# Changing a minibinder against a bacterial sulfurtransferase

Target sulfurtransferase: MDVIETDAEGYLRDLSQWSRDVAKRIARDAGVTLGPDHWRLIGVVRDFYGETGVSPAMRPLVKLARERLGDEFGSSIALMRLFPGNPAKLVAKVGGLPRPTNCL

Starting binder: SLDIDFAKWSMDDLIELYDALFEKAETAPGEQKRFLEAVQDAIEVGWDEKSGGAMEEALKKLGISPEDVYNFAREHSPELLAALEEIVERRAAQ

Folding the sequences together gives this model.
């Protein structure tokens, strides 16, 4: 049985178990169907995590998205369209990464 | 004077303000940047709790009033002021 174990907030318990199929299942549970633009942002965030060891909070995420993917991704409204509610938390969750650090 | 009551603002209003603050903060000098980012941090609290009132309470903890935000915009950013005025005018038309 392919059971994906997530914590109470929906983050993957074993990050090494992540795959594109796992991402689709986590996203579906959050009401999101992953399209090409979602995968581009997921990739950027996973690369950032590989480089820095952290998941980006919202301001760094907007900046990162603009820098790596262009102006059309570089706003809170663009990110909300892809990952509604809290884009920084949801993209990290879907991307199999730890929750972003909350500065407040 | 502009009547700003963040507690009545929708999540879309907060999103619009957040993006305007982001744009100014990209070019602002150090102390101005810290202020703009503090307001953005409060908006993020509002998003997490789905409440403009939560944003307003977060601002209060930082010692920032809605008038401080308006005065900053008046003094430093025609673009941010225009964004604030547009949101306030739109809400007044409801």
């Amino acid at each position: 049985m392919d059971v994906i174990e997530t914590d109470a907030e929906g983050y993957l318990r074993d990050l090494s178990q992540w795959s594109r199929d796992v991402a689709k299942r986590i996203a579906r549970d959050a009401g999101v169907t992953l399209g090409p633009d979602h995968w581009r942002l997921i990739g950027v965030v996973r690369d950032f995590y590989g480089e820095t060891g952290v998941s980006p909070a919202m301001r760094p995420l907007v900046k990162l998205a603009r820098e790596r993917l262009g102006d059309e991704f570089g706003s809170s409204i663009a990110l909300m369209r892809l990952f509604p509610g809290n884009p920084a938390k949801l993209v990290a969750k879907v991307g199999g990464l730890p929750r972003p650090t909350n500065c407040l | 004077s502009l009547d700003i009551d963040f507690a009545k603002w929708s999540m879309d209003d907060l999103i619009e303000l957040y993006d305007a603050l982001f744009e100014k903060a990209e070019t602002a000098p150090g102390e101005q940047k810290r202020f703009l980012e503090a307001v953005q941090d409060a908006i993020e609290v509002g998003w997490d709790e789905k409440s403009g009132g939560a944003m307003e309470e977060a601002l209060k903890k930082l010692g920032i009033s809605p008038e401080d935000v308006y005065n900053f915009a008046r003094e430093h950013s025609p673009e941010l002021l225009a964004a604030l005025e547009e949101i306030v005018e739109r809400r007044a038309a409801q």

Every structure and binding effect here is a computed estimate, presumably reasonable but never measured.

## Step 1: Y18S

Binder Y18, in helix 1, rests against target M58 and S76. How should Y18S rank against its parent, the best design so far?

Result: Far below in predicted binding, so the starting design stays. No reliable complex emerges, probably because serine is too small to cover this patch.

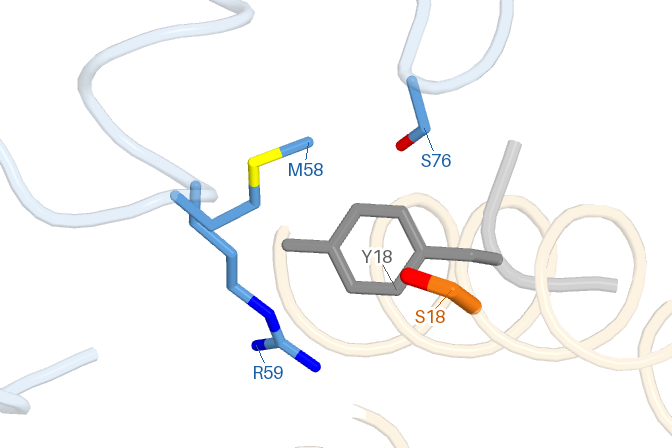
Y18S with target M58, R59 and S76, showing the old side chain in gray, the new in orange and target residues in blue. Each close-up shows one of several predicted models, with close polar atoms joined by dashes; a bond that most other predictions lack is treated as absent in the text.

## Step 2: F22D/D48Y

Binder F22, in helix 1, touches target V62, K63 and R66. In helix 2, D48 hydrogen-bonds to target N86 and forms a salt bridge with K89. True or false: F22D/D48Y would boost affinity.

Result: False; predicted affinity falls sharply, and the parent stays. The binder's placement becomes uncertain. Losing a nonpolar contact, a charge pair or both could be responsible.

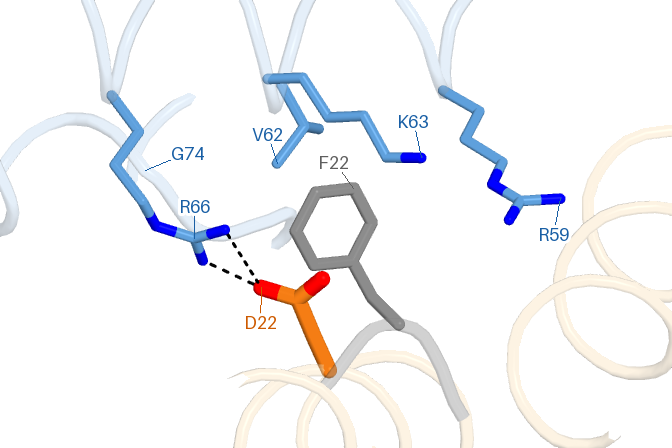
F22D with target R59, V62, K63, R66 and G74.

## Step 3: Y18W

Binder Y18 lies against target M58 and S76. Y18W would impair recognition of the target: true?

Result: Not true; predicted recognition improves greatly, and this variant becomes the parent. W18 keeps both contacts and also reaches target R59 and V62, while R59 gains a salt bridge from binder E37 and a hydrogen bond from Q40. The larger ring probably fills this patch more completely.

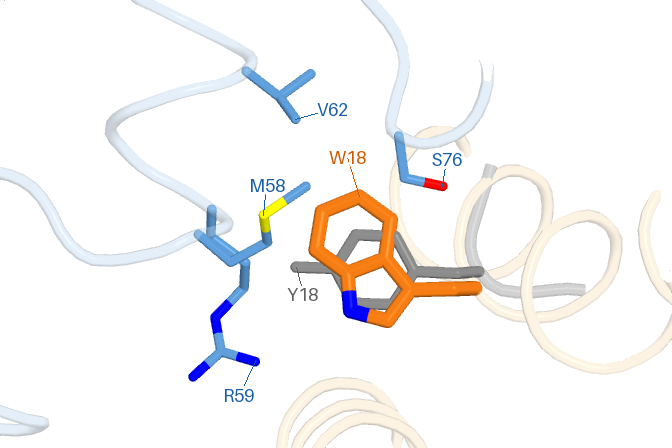
Y18W with target M58, R59, V62 and S76.

## Step 4: I15A/L36P

Binder I15, in helix 1, touches target S76, I77 and M80; L36, in helix 2, has no lasting target contact. Is binding preserved in I15A/L36P?

Result: Preserved and improved, as modelled, so both changes join Y18W in the parent. A15 still meets target I77 and M80 and makes a backbone hydrogen bond to S76. Binder P36 stays off the target, while W47 gains target G85, N86 and P87. The helices may settle differently, but neither change can be credited alone.

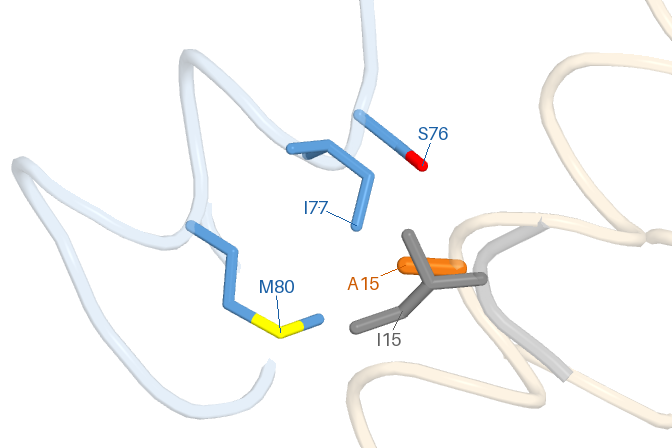
I15A with target S76, I77 and M80.

## Step 5: D19I/D41L

Binder D19, in helix 1, touches target S75 and hydrogen-bonds to S76 and the backbone of S76 and I77. In helix 2, D41 forms a salt bridge with target R59. Following D19I/D41L, how does the binder compare with the parent?

Result: It is predicted to bind far worse, with no dependable pose, and the parent stays. The likely reason is that nonpolar side chains can replace neither the hydrogen bonds nor the charge pair.

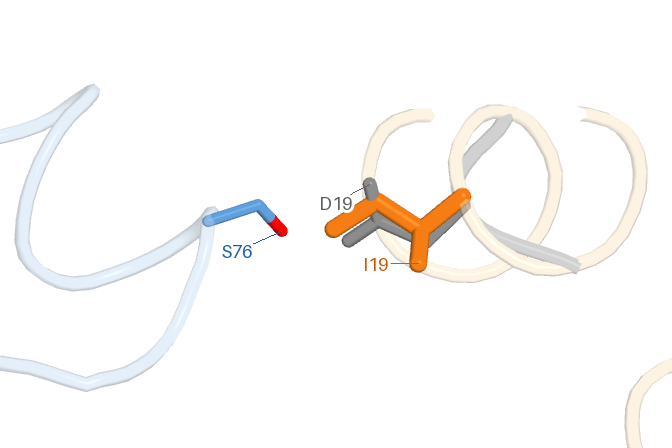
D19I with target S76, the old binder overlaid on the new pose.

## Step 6: A15T

Binder A15 touches target I77 and M80, with a backbone hydrogen bond to S76. Where should A15T rank against the parent?

Result: About level in predicted binding, so A15 stays. T15 keeps those contacts and also leans on target S76, but binder W47 loses target G85 and N86, and binder D48 no longer packs against target K89. Gains and losses may cancel.

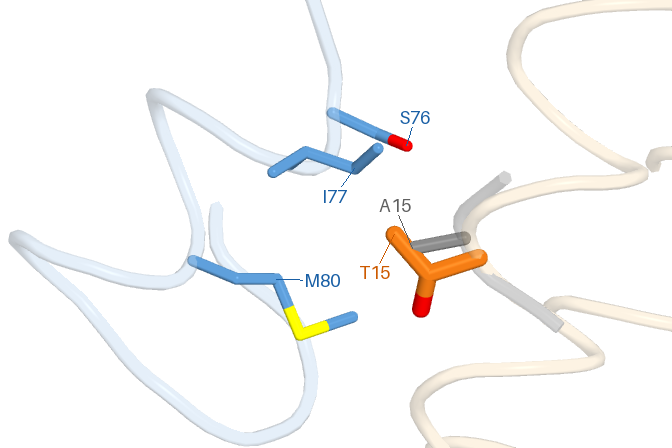
A15T with target S76, I77 and M80.

## Step 7: F22M/W47R

Binder F22 now touches target R59, V62 and K63. In helix 2, W47 spans target M58, S76, M80, G85, N86 and P87. True or false: F22M/W47R would raise affinity.

Result: False; computed affinity drops steeply, and the parent stays. M22 loses target V62, and R47 only touches G85 and hydrogen-bonds to S76. Binder A15 and D19 each lose a hydrogen bond to target S76, and binder E26 replaces E23 in pairing with target R66. Removing both rings probably leaves nonpolar surface poorly covered, though their shares are unknown.

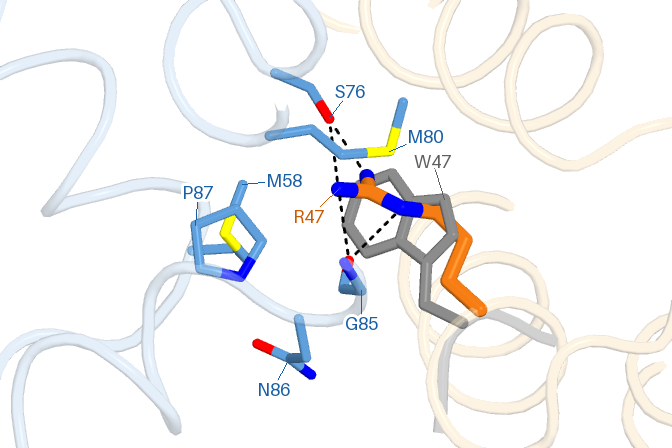
W47R with target M58, S76, M80, G85, N86 and P87.

## Step 8: E37D

Binder E37, in helix 2, lies against target R59 and makes a backbone hydrogen bond to it. E37D would impair recognition: true?

Result: True, predicted recognition suffers, and E37 stays. D37 keeps both interactions and adds a salt bridge to target R59, so the contacts do not explain the decline.

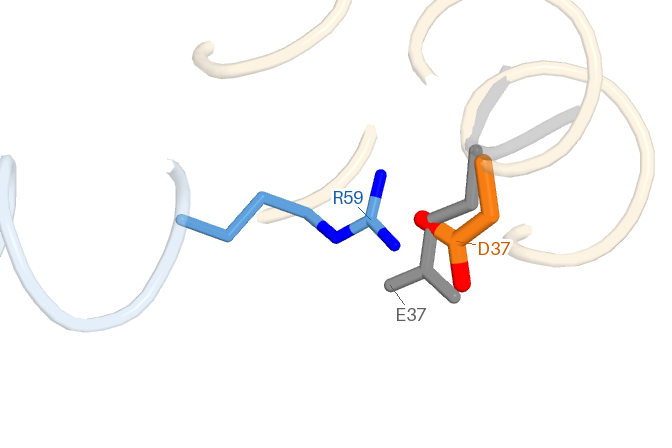
E37D with target R59.

## Step 9: D19K

Binder D19 sits against target S75 and S76, hydrogen-bonding to S76 and I77. Is binding preserved in D19K?

Result: No, it is predicted to be greatly reduced, and D19 stays. The binder cannot be placed reliably. Aspartate probably caps the target helix beginning at S76 by accepting backbone hydrogen bonds, which lysine's long, positive side chain cannot do.

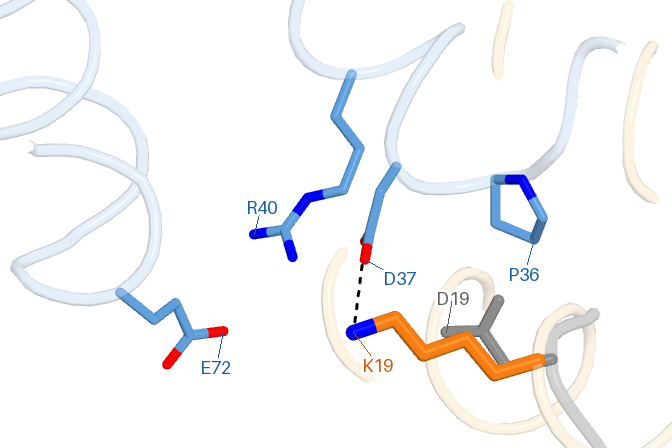
D19K with target P36, D37, R40 and E72, the old binder overlaid on the new pose.

## Step 10: W18M/E37Y

Binder W18 covers target M58, R59, V62 and S76, and binder E37 also holds R59. After W18M/E37Y, how does binding compare with the parent's?

Result: It is expected to be far worse, and the parent stays. M18 touches only target S76, and Y37 meets R59 without the backbone hydrogen bond. Contacts also shift at binder A15, F22 and E44. Losing the large ring is a plausible cause, although E37Y may contribute.

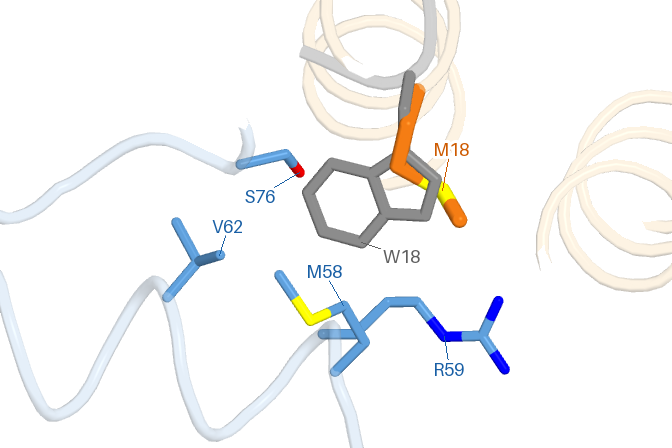
W18M with target M58, R59, V62 and S76.

## Step 11: Q40L/W47L

Binder Q40, in helix 2, hydrogen-bonds to target R59. Binder W47 stretches from target M58, S76 and M80 to G85, N86 and P87. How should Q40L/W47L rank?

Result: Below the parent in modelled binding, so neither change is kept. L40 touches target R59 without hydrogen bonding, binder E37 loses its backbone bond to R59, and L47 reaches only target N86. Binder D48 gains packing on N86, apparently too little to compensate.

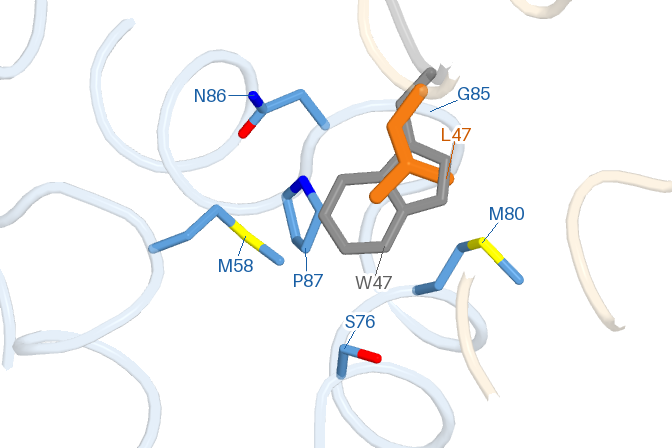
W47L with target M58, S76, M80, G85, N86 and P87.

## Step 12: E37D/D41E

Binder E37 and D41 engage target R59, through a backbone hydrogen bond and a salt bridge respectively. True or false: E37D/D41E would boost affinity.

Result: False; predicted affinity goes down, and the parent stays. D37 pairs with target R59, but E41 has no stable contact and binder Q40 stops packing against R59. Charge is unchanged, so side-chain length probably matters, though E37D alone is already unfavorable.

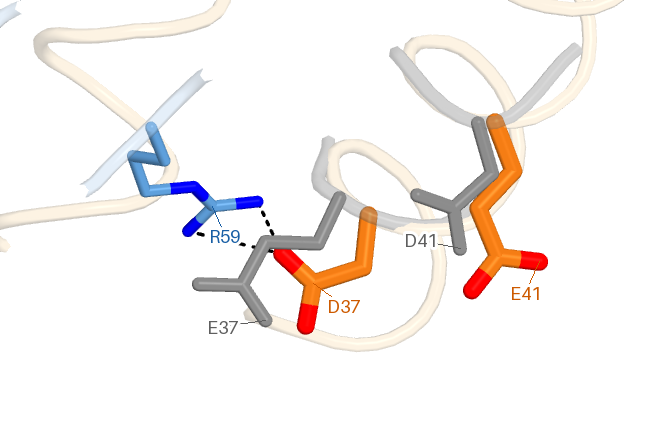
E37D/D41E with target R59.

## Step 13: W47F

Binder W47 contacts target M58, S76, M80, G85, N86 and P87. W47F would impair recognition: true?

Result: Not true; predicted recognition holds roughly steady, and W47 stays. F47 keeps target S76, M80 and N86, while binder K50 picks up target G85. A smaller aromatic ring seems sufficient here.

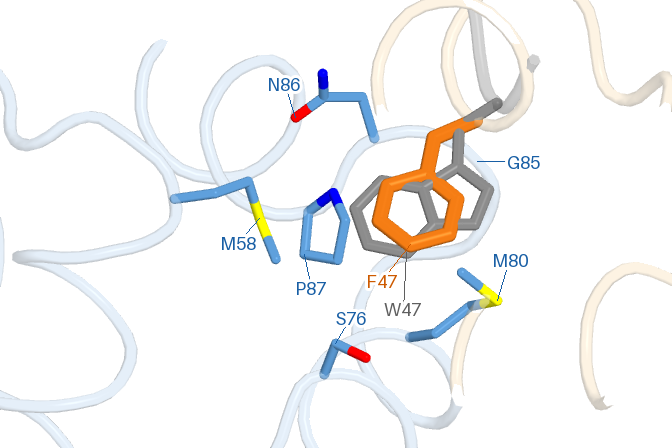
W47F with target M58, S76, M80, G85, N86 and P87.

## Step 14: E37Q/D48V

Binder E37 holds target R59, while binder D48 hydrogen-bonds to target N86 and pairs with K89. Is binding preserved in E37Q/D48V?

Result: No, computed binding is reduced, and the parent stays. Q37 touches target R59 without the backbone hydrogen bond, V48 only grazes N86 and K89, and binder E23 loses its salt bridge to target R66. Removing two acids probably weakens attraction to this positively charged surface.

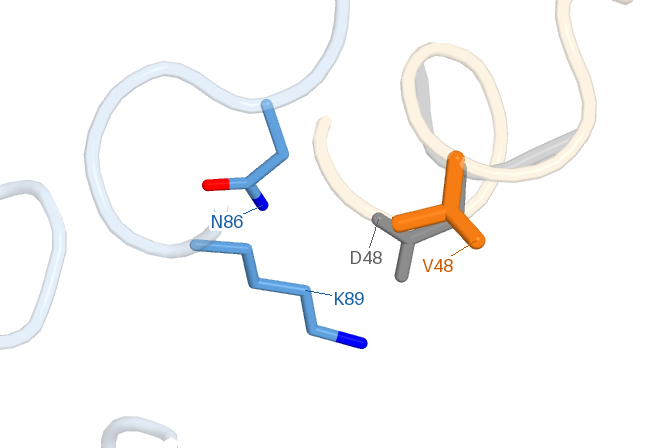
D48V with target N86 and K89.

## Step 15: D41Y/E44I

In binder helix 2, D41 pairs with target R59 and E44 rests on target M58. Following D41Y/E44I, how does the binder compare with the parent?

Result: It is predicted to bind far worse, and neither change is kept. No trustworthy pose is available to show why, but a lost salt bridge or crowding by tyrosine could contribute.

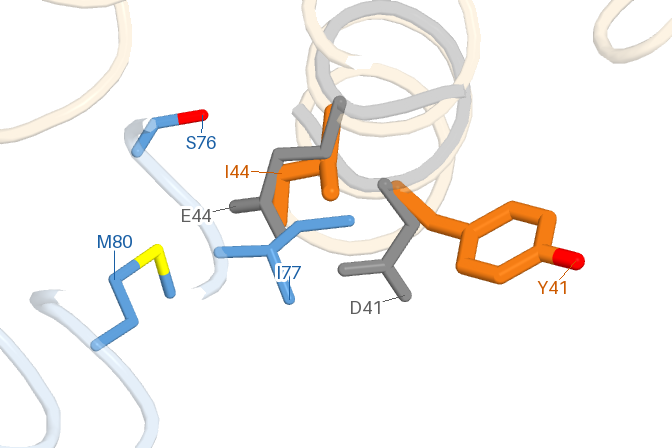
D41Y/E44I with target S76, I77 and M80, the old binder overlaid on the new pose.

## Step 16: D19A/Q40S

Binder D19 hydrogen-bonds to target S76 and I77, and binder Q40 to target R59. Where should D19A/Q40S rank?

Result: Far below the parent in predicted binding, so the parent stays. A19 has only a backbone hydrogen bond to target S76, and S40 scarcely reaches R59. Shortening both side chains probably loosens two polar attachments at once.

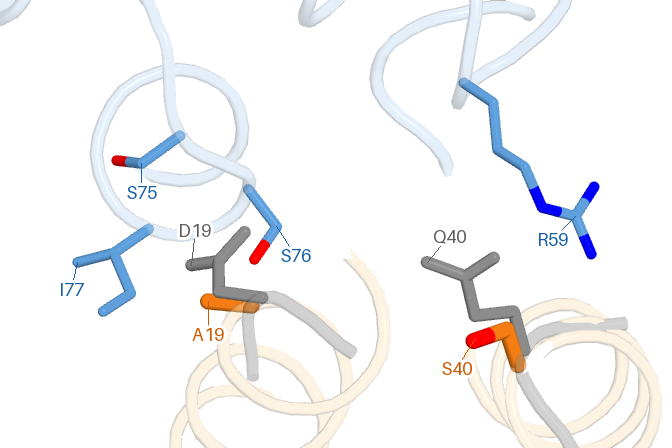
D19A/Q40S with target R59, S75, S76 and I77.

## What does this target want from a binder?

The best design carries I15A/Y18W/L36P. It has a confidently modelled interface and is predicted to bind far better than the start.

Final binder: SLDIDFAKWSMDDLAELWDALFEKAETAPGEQKRFPEAVQDAIEVGWDEKSGGAMEEALKKLGISPEDVYNFAREHSPELLAALEEIVERRAAQ

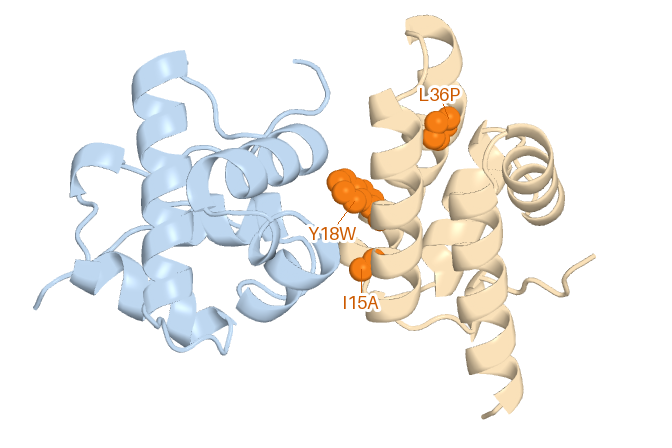
The whole final complex, with the target pale blue, the binder pale orange and side chains that differ from the start as orange spheres.

The predictions favor aromatic rings on both binder helices. The clearest case is tryptophan at 18, covering target M58, R59, V62 and S76. Position 47 takes tryptophan or phenylalanine beside target M80 and N86. F22, against target V62, also seems worth keeping, though it is only changed alongside other residues. At 15, alanine and threonine serve about equally.

Around these rings, the predictions favor well-placed polar groups: binder D19 at target S76 and I77, binder E37, Q40 and D41 around target R59, and binder D48 at target N86 and K89. Of these, only D19 and E37 are tested singly.

The predictions disfavor shrinking binder residue 18, replacing D19, giving up the rings at 22 and 47, and trading interface acids for nonpolar residues. Even shortening E37 to aspartate, with its charge intact, is expected to weaken binding.